Side-chain requirements for a minibinder against a Pleosporales chromo domain-containing protein

This site on a chromo domain-containing protein from Pleosporales mixes exposed hydrophobic side chains with lysines and arginines. A binder must cover the former while accommodating the charge of the latter. All structures and outcomes described here are computed predictions, not measurements.

Target: MPSFRLNEQNKISKANRPRTRLPCKLVLQMKKRSLAERNPDLALKVSQMRLTIAPIVHVVTGVPAPDYPRTILSLFTLTEVQLDNLAEYYSQSHTPTVLTYKYPTTMDWNKPVLQNDPALPSDCKFSEIERLKIKMRMFARFIGMRGADTPTWEHERAVEILGKKIRWVVRQEEEKMLQNKGYRGLPRYQ

Starting 64-residue binder: SSFEALAKQFKAYFSAFVAALEGEDDDEEIERRFREFKRAFRRFFDGGMKDLFEEFGFDTSLFM

The two are predicted to dock like this:
Amino acid sequence: MPSFRLNEQNKISKANRPRTRLPCKLVLQMKKRSLAERNPDLALKVSQMRLTIAPIVHVVTGVPAPDYPRTILSLFTLTEVQLDNLAEYYSQSHTPTVLTYKYPTTMDWNKPVLQNDPALPSDCKFSEIERLKIKMRMFARFIGMRGADTPTWEHERAVEILGKKIRWVVRQEEEKMLQNKGYRGLPRYQ
Amino acid sequence: SSFEALAKQFKAYFSAFVAALEGEDDDEEIERRFREFKRAFRRFFDGGMKDLFEEFGFDTSLFM
Repeated sequence: MPSFRLNEQNKISKANRPRTRLPCKLVLQMKKRSLAERNPDLALKVSQMRLTIAPIVHVVTGVPAPDYPRTILSLFTLTEVQLDNLAEYYSQSHTPTVLTYKYPTTMDWNKPVLQNDPALPSDCKFSEIERLKIKMRMFARFIGMRGADTPTWEHERAVEILGKKIRWVVRQEEEKMLQNKGYRGLPRYQ
Repeated sequence: SSFEALAKQFKAYFSAFVAALEGEDDDEEIERRFREFKRAFRRFFDGGMKDLFEEFGFDTSLFM
């Protein structure tokens, strides 16, 4: 059975009241049950989402990124733009430099399969949500979170996309060669 | 994007729920905020985050 506790979680938003010998009504108000007393499993999950994440600091300045996710909630709600900015701040988004390898782990932000080239058909690239998850997983590994291993589906999907992209590029070059020779209306496979 | 909108809504409803828990004396308001948060979480979860929550070992059963 959960232990009886005074309403500790309600103190954060309210001013502490001076201690007095109060009427019964105020004593009952101080005994109001907290979330932790009413639903301890939910209170635990909420507190876990609010747990702070110790930031990775920049290896030169000792300052964390301005957009660094300070809580678990903030991590799950990062946008792709925010993730790209984090990777750049920590020297992970470009060709590696000496700074890149001063961090305990690295992020391969420049994988060709992560390219969002608008000229490519949608089946030749990851979707927006797929890219977000891949980048979020890489960042989670970079900051030392467990469970962020690359799943099998990501590897299989990357191979599929690269194969489709290569076939598409070859078709585009073949069509260019036919256009340069003045051919029109030639049948294409598929 | 519509996914960014789902993430913003989830974040906003979570913050409102936590604020109600920390500052509210009214159980009815806390329960209303919790129902709203659960709906926003379900949309965020079903909108693409299910596998990531599961991979990181985040137990979502209480938010459903």

Each variant derives from the reference, the best design so far. Changed residues belong to the binder, and their contact partners to the target.

1. The first variant carries D26E, E55R and L62R. Originally, E55 pairs with target R137, L62 touches D41, and D26 has no stable partner. Predicted affinity falls. R62 gains a salt bridge to D41, but R55 trades its own for backbone hydrogen bonds to G147 and D149. Positive charge near target R137 may be unfavorable.

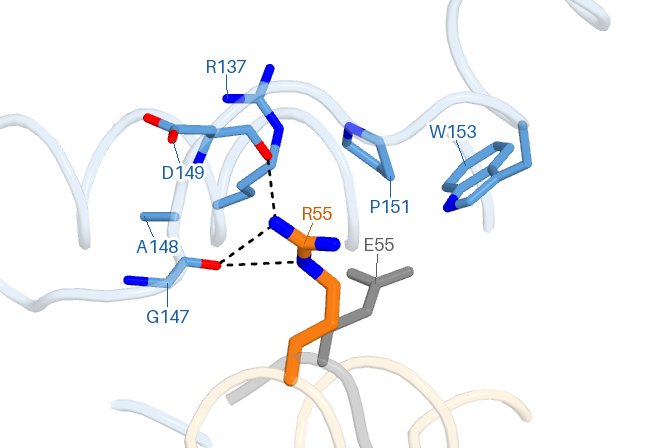
E55R near target R137, G147 and D149, with the old side chain gray, the new orange and target residues blue. In every panel, a dashed line is a polar contact in that particular model; some don't hold up in repeat predictions, and the text doesn't count them.

2. L21V, F53Y and E55V alter residues contacting target L35, F76 and R137, respectively. With these changes, the binder is predicted to underperform the reference by far. V21 and Y53 keep their partners, whereas V55 only grazes G147 and A148. Both the lost salt bridge and a hydroxyl near hydrophobic surface could contribute.

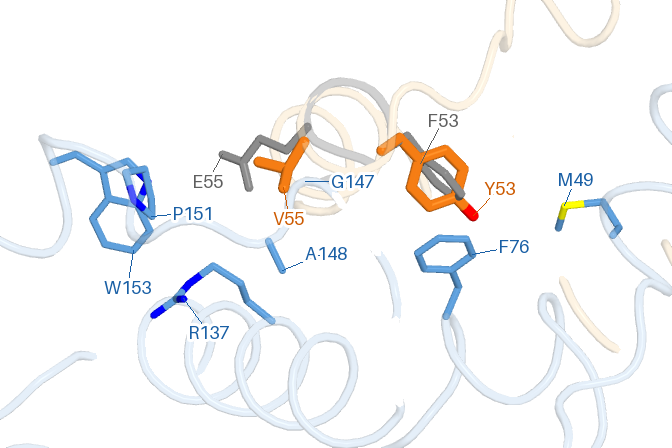
E55V and F53Y with target F76, R137 and G147.

3. S1N, F3E and F53I replace a hydrogen-bond partner of target E128, a ring against I129 and L132, and a ring against F76. The computed result is a large setback. N1 disengages, E3 retains only I129, and I53 still meets F76. Losing two aromatic rings probably weakens hydrophobic packing.

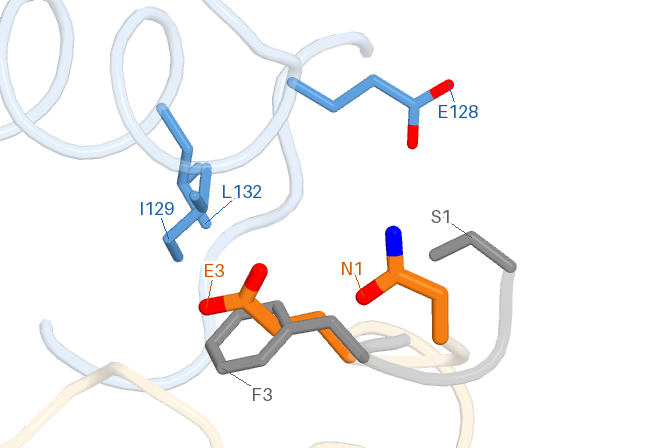
F3E and S1N beside target E128, I129 and L132.

4. E22S, M49L and F58L affect a salt bridge to target R50, packing against F76, and a glancing contact with target M49. The expected effect is to reduce binding sharply. Both leucines touch F76, but S22 has no partner, so the missing charge pair may be partly responsible.

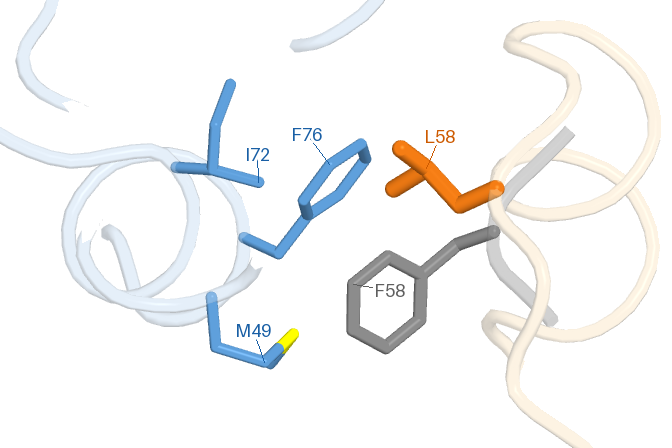
F58L among target M49, I72 and F76.

5. F17Y, E22K and D51L change a ring grazing target L42 and V46 and two acids paired with R50 and K133. Predicted affinity drops steeply. No reliable complex emerges, although removing two acids from beside basic residues is a plausible cause.

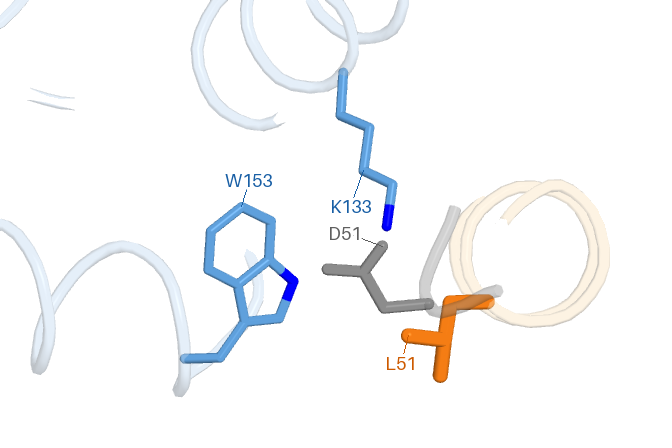
D51L near target K133 and W153.

6. D27E and I30Q alter helix 2 residues that brush target R38, while E55D shortens the helix 3 partner of R137. This binder is predicted to outperform the reference, and all three changes carry forward. E27 forms a salt bridge to R38, Q30 grazes S34 and L35, and D55 keeps R137. Glutamate's longer reach may help, though its effect is not isolated.

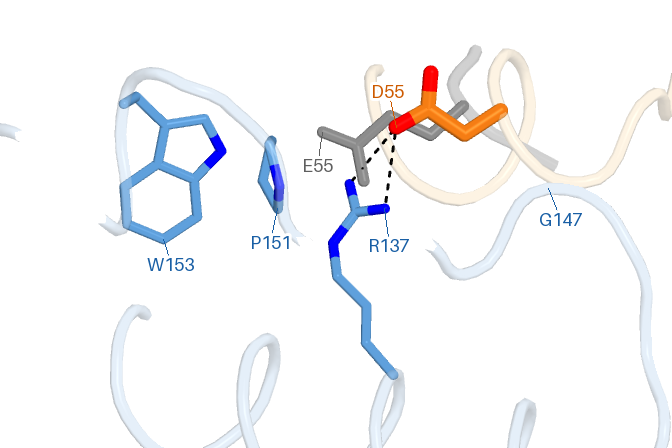
E55D beside target R137 and W153.

7. E4Y, K11T and E31Q follow. In the reference, E4 touches target T79 near like-charged E128, K11 lies against L73 and T77, and E31 pairs with R38. The prediction is a major setback. Y4 adds a hydrogen bond to the E80 backbone, but T11 scarcely reaches T77, and both salt bridges to R38 disappear. These losses apparently outweigh any relief of repulsion.

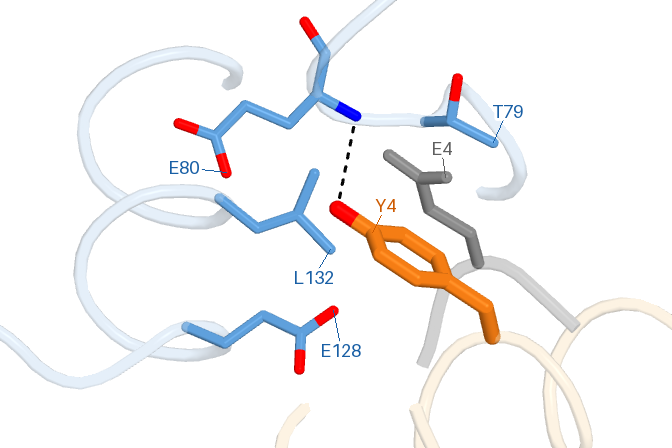
E4Y with target T79, E80 and E128.

8. K11R, L52A and D59G alter contacts with target L73 and T77, with K133 and R137, and with K45, respectively. Their modelled effect is to weaken binding greatly. The binder cannot be placed reliably. Alanine may leave a gap under helix 3, and glycine may loosen the following loop.

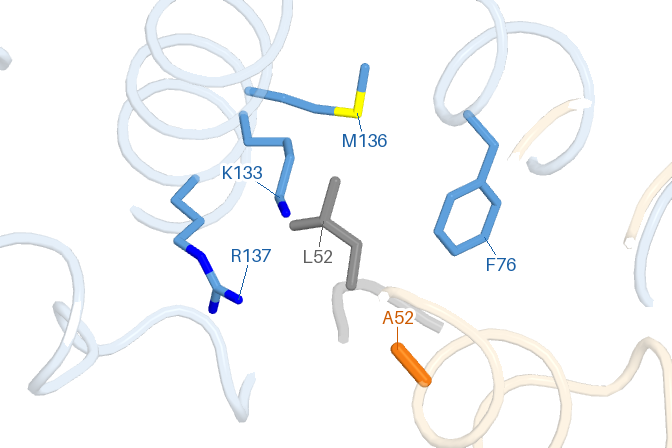
L52A overlaid on the earlier pose, near target F76, K133 and M136.

9. K11R, V18T and L62P change residues resting against target L73 and T77, against R50, and against D41 and L42. Predicted affinity rises, and this variant becomes the reference. In a shifted pose, R11 hydrogen-bonds to the backbone of T77 and L78, and binder F10 gains target F76. T18 and P62 make only marginal contacts. Arginine's multiple hydrogen-bond donors plausibly help, although K11R does not rescue variant 8.

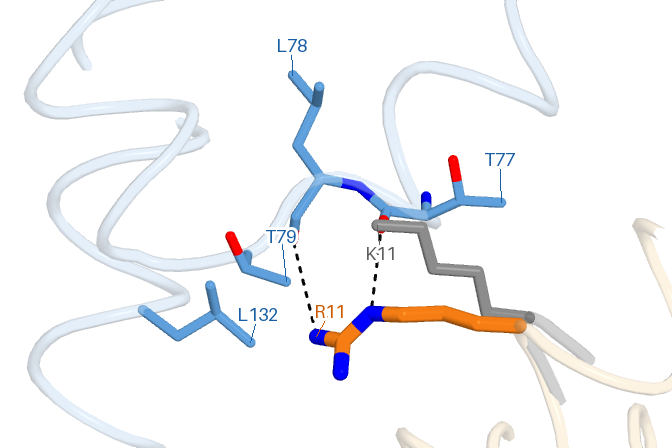
K11R near target T77, L78 and T79, with the old binder overlaid on the new pose.

10. A12L, E31D and L52F affect a partnerless alanine, an acid grazing target N39, and a leucine against F76, K133 and M136. The binder is expected to fall far short of the reference. D31 pairs with R38 and F52 exchanges K133 for R137, while L12 stays free. The pose shifts, separating binder R11 from target T79, but the contacts do not clearly explain the loss.

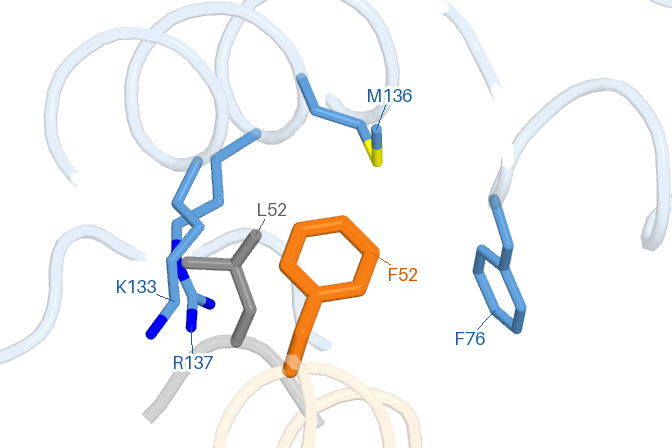
L52F among target F76, K133, M136 and R137.

11. E22D, D51S and L52F alter a backbone hydrogen bond with target K32, a salt bridge to K133, and the same leucine's packing. The computed result is roughly neutral. The pose shifts, D22 pairs with R50, S51 hydrogen-bonds to K133, and F52 adds R137. Phenylalanine therefore seems tolerable here, perhaps helped by the replacement polar contacts.

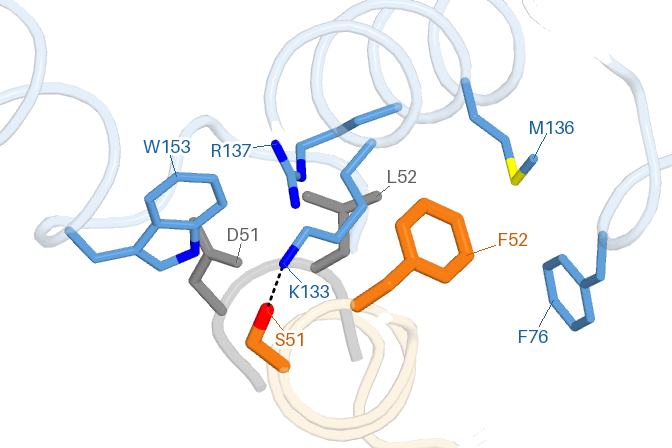
L52F and D51S with target F76, K133 and R137.

12. F3M, A12L and F58Q come together. F3 covers target I129 and L132, A12 lacks a partner, and F58 now lies against Q48, I72 and L73. The changes greatly reduce predicted binding. No dependable pose results, possibly because two aromatic anchors go at once.

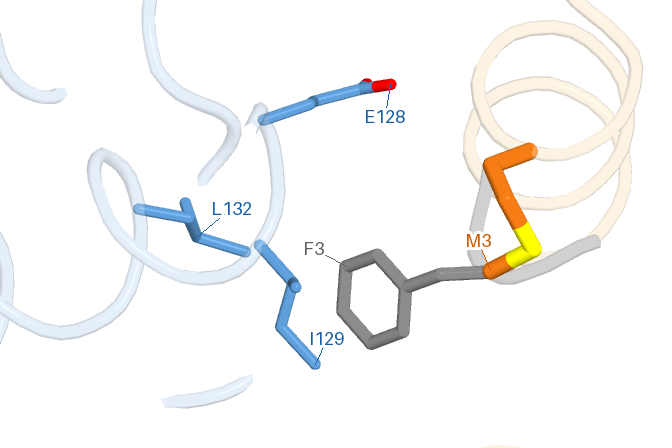
F3M overlaid on the earlier pose, beside target I129 and L132.

13. E24D, L52F and F58Q change a loop acid skimming target K32 and R38, the leucine at F76, and the ring at I72 and L73. Predicted affinity is far lower. The pose moves and F52 adds R137, but D24 and Q58 lack stable contacts. Since variant 11 tolerates L52F, losing F58 is the likelier cause.

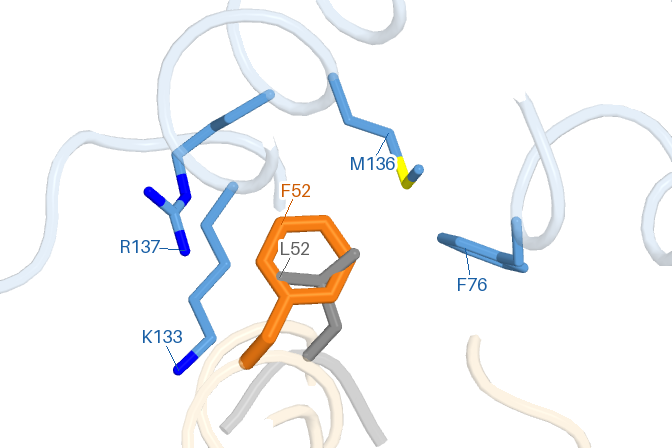
L52F near target F76 and R137, with the old binder overlaid on the new pose.

14. F34W, D51K and F63A alter a ring against target L42, K45 and V46, the acid paired with K133, and a ring on target M49. The binder is predicted to trail the reference badly. Its placement is uncertain, so crowding by W34, repulsion at K51 and lost packing at A63 all remain possible.

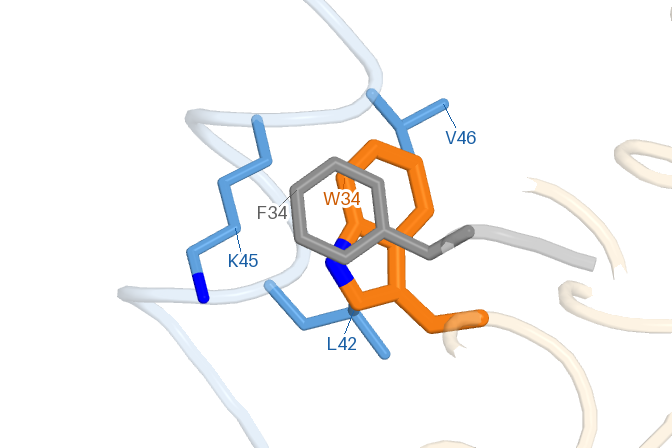
F34W beside target L42, K45 and V46.

15. E31R, D55N and F56L affect a light contact with target N39, the R137 salt bridge, and broad packing that includes F76, A140 and M145. The prediction is essentially neutral. R31 still grazes N39, N55 loses the bridge, and L56 retains F76, A140, M145 and A148. Binder F58 also reaches target F76, suggesting that hydrophobic coverage can suffice without this charge pair.

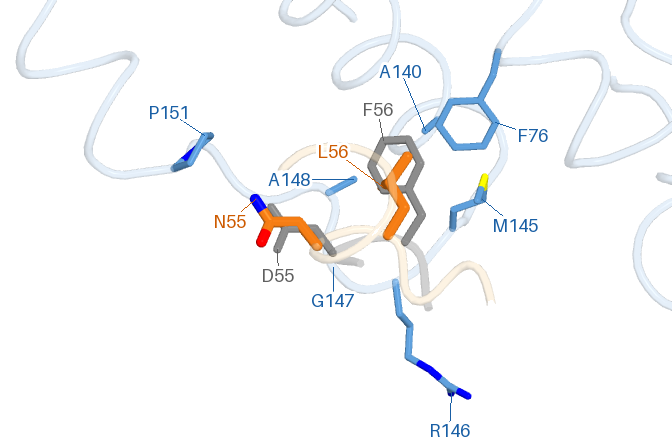
F56L and D55N with target F76, A140, M145 and G147.

16. F3M, L21I and L52F change residues against target I129 and L132, against L35, L42 and M49, and against F76, K133 and M136. The expected effect is weaker binding. In a shifted pose, M3 keeps both partners, I21 retains only L35, and F52 trades K133 for R137. Isoleucine's branching near the backbone may fit less well, though no change is isolated.

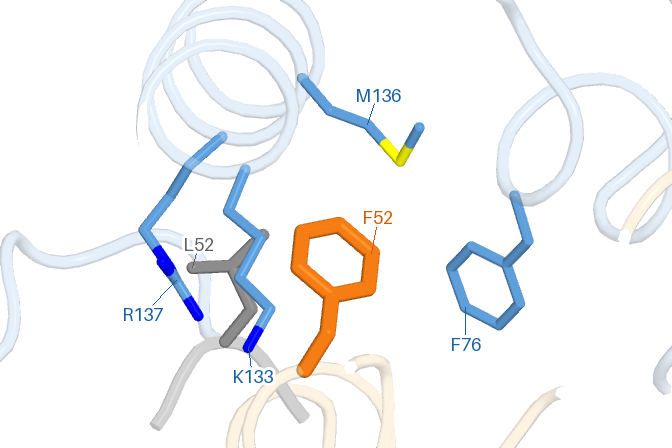
L52F beside target F76, M136 and R137.

17. R11E, D55M and F58H replace the arginine bonded to target T77 and L78, the acid paired with R137, and the ring against Q48, I72 and L73. Predicted affinity falls sharply. No trustworthy pose is found. Glutamate's side chain cannot donate arginine's hydrogen bonds, and histidine is more polar than phenylalanine, so either could contribute.

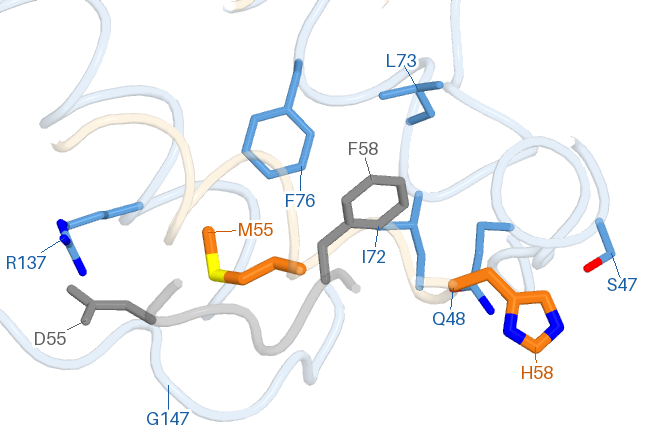
D55M and F58H overlaid on the earlier pose, near target I72, L73 and R137.

The best design is variant 9, which carries K11R, V18T, D27E, I30Q, E55D and L62P. It is predicted to bind far better than the start, with a confidently modelled interface.

Final binder: SSFEALAKQFRAYFSAFTAALEGEDDEEEQERRFREFKRAFRRFFDGGMKDLFEDFGFDTSPFM

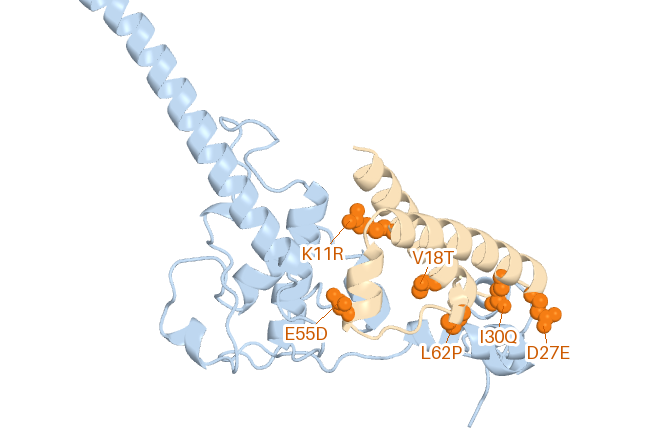
The final complex, with the target pale blue, the binder pale orange and side chains that differ from the start as orange spheres.

The predictions favor a broad hydrophobic face. Binder F10, L52, F53 and F56 surround target F76, binder F14 and F58 cover target L73, binder F17, L21 and F34 meet target L42, and binder F3 covers target I129 and L132. Leucine appears acceptable at position 56, while phenylalanine at 52 shows no advantage.

Among polar positions, they favor arginine at 11 for the target backbone at T77 and L78, and an acid or small hydrogen-bonding residue at 51 for target K133. Aspartate at 55 suits target R137, although asparagine is tolerated. They argue against positive charge facing these basic residues, polar replacements for F3 or F58, and trimming packed side chains to alanine. Because every variant combines changes, each single-position preference remains an inference.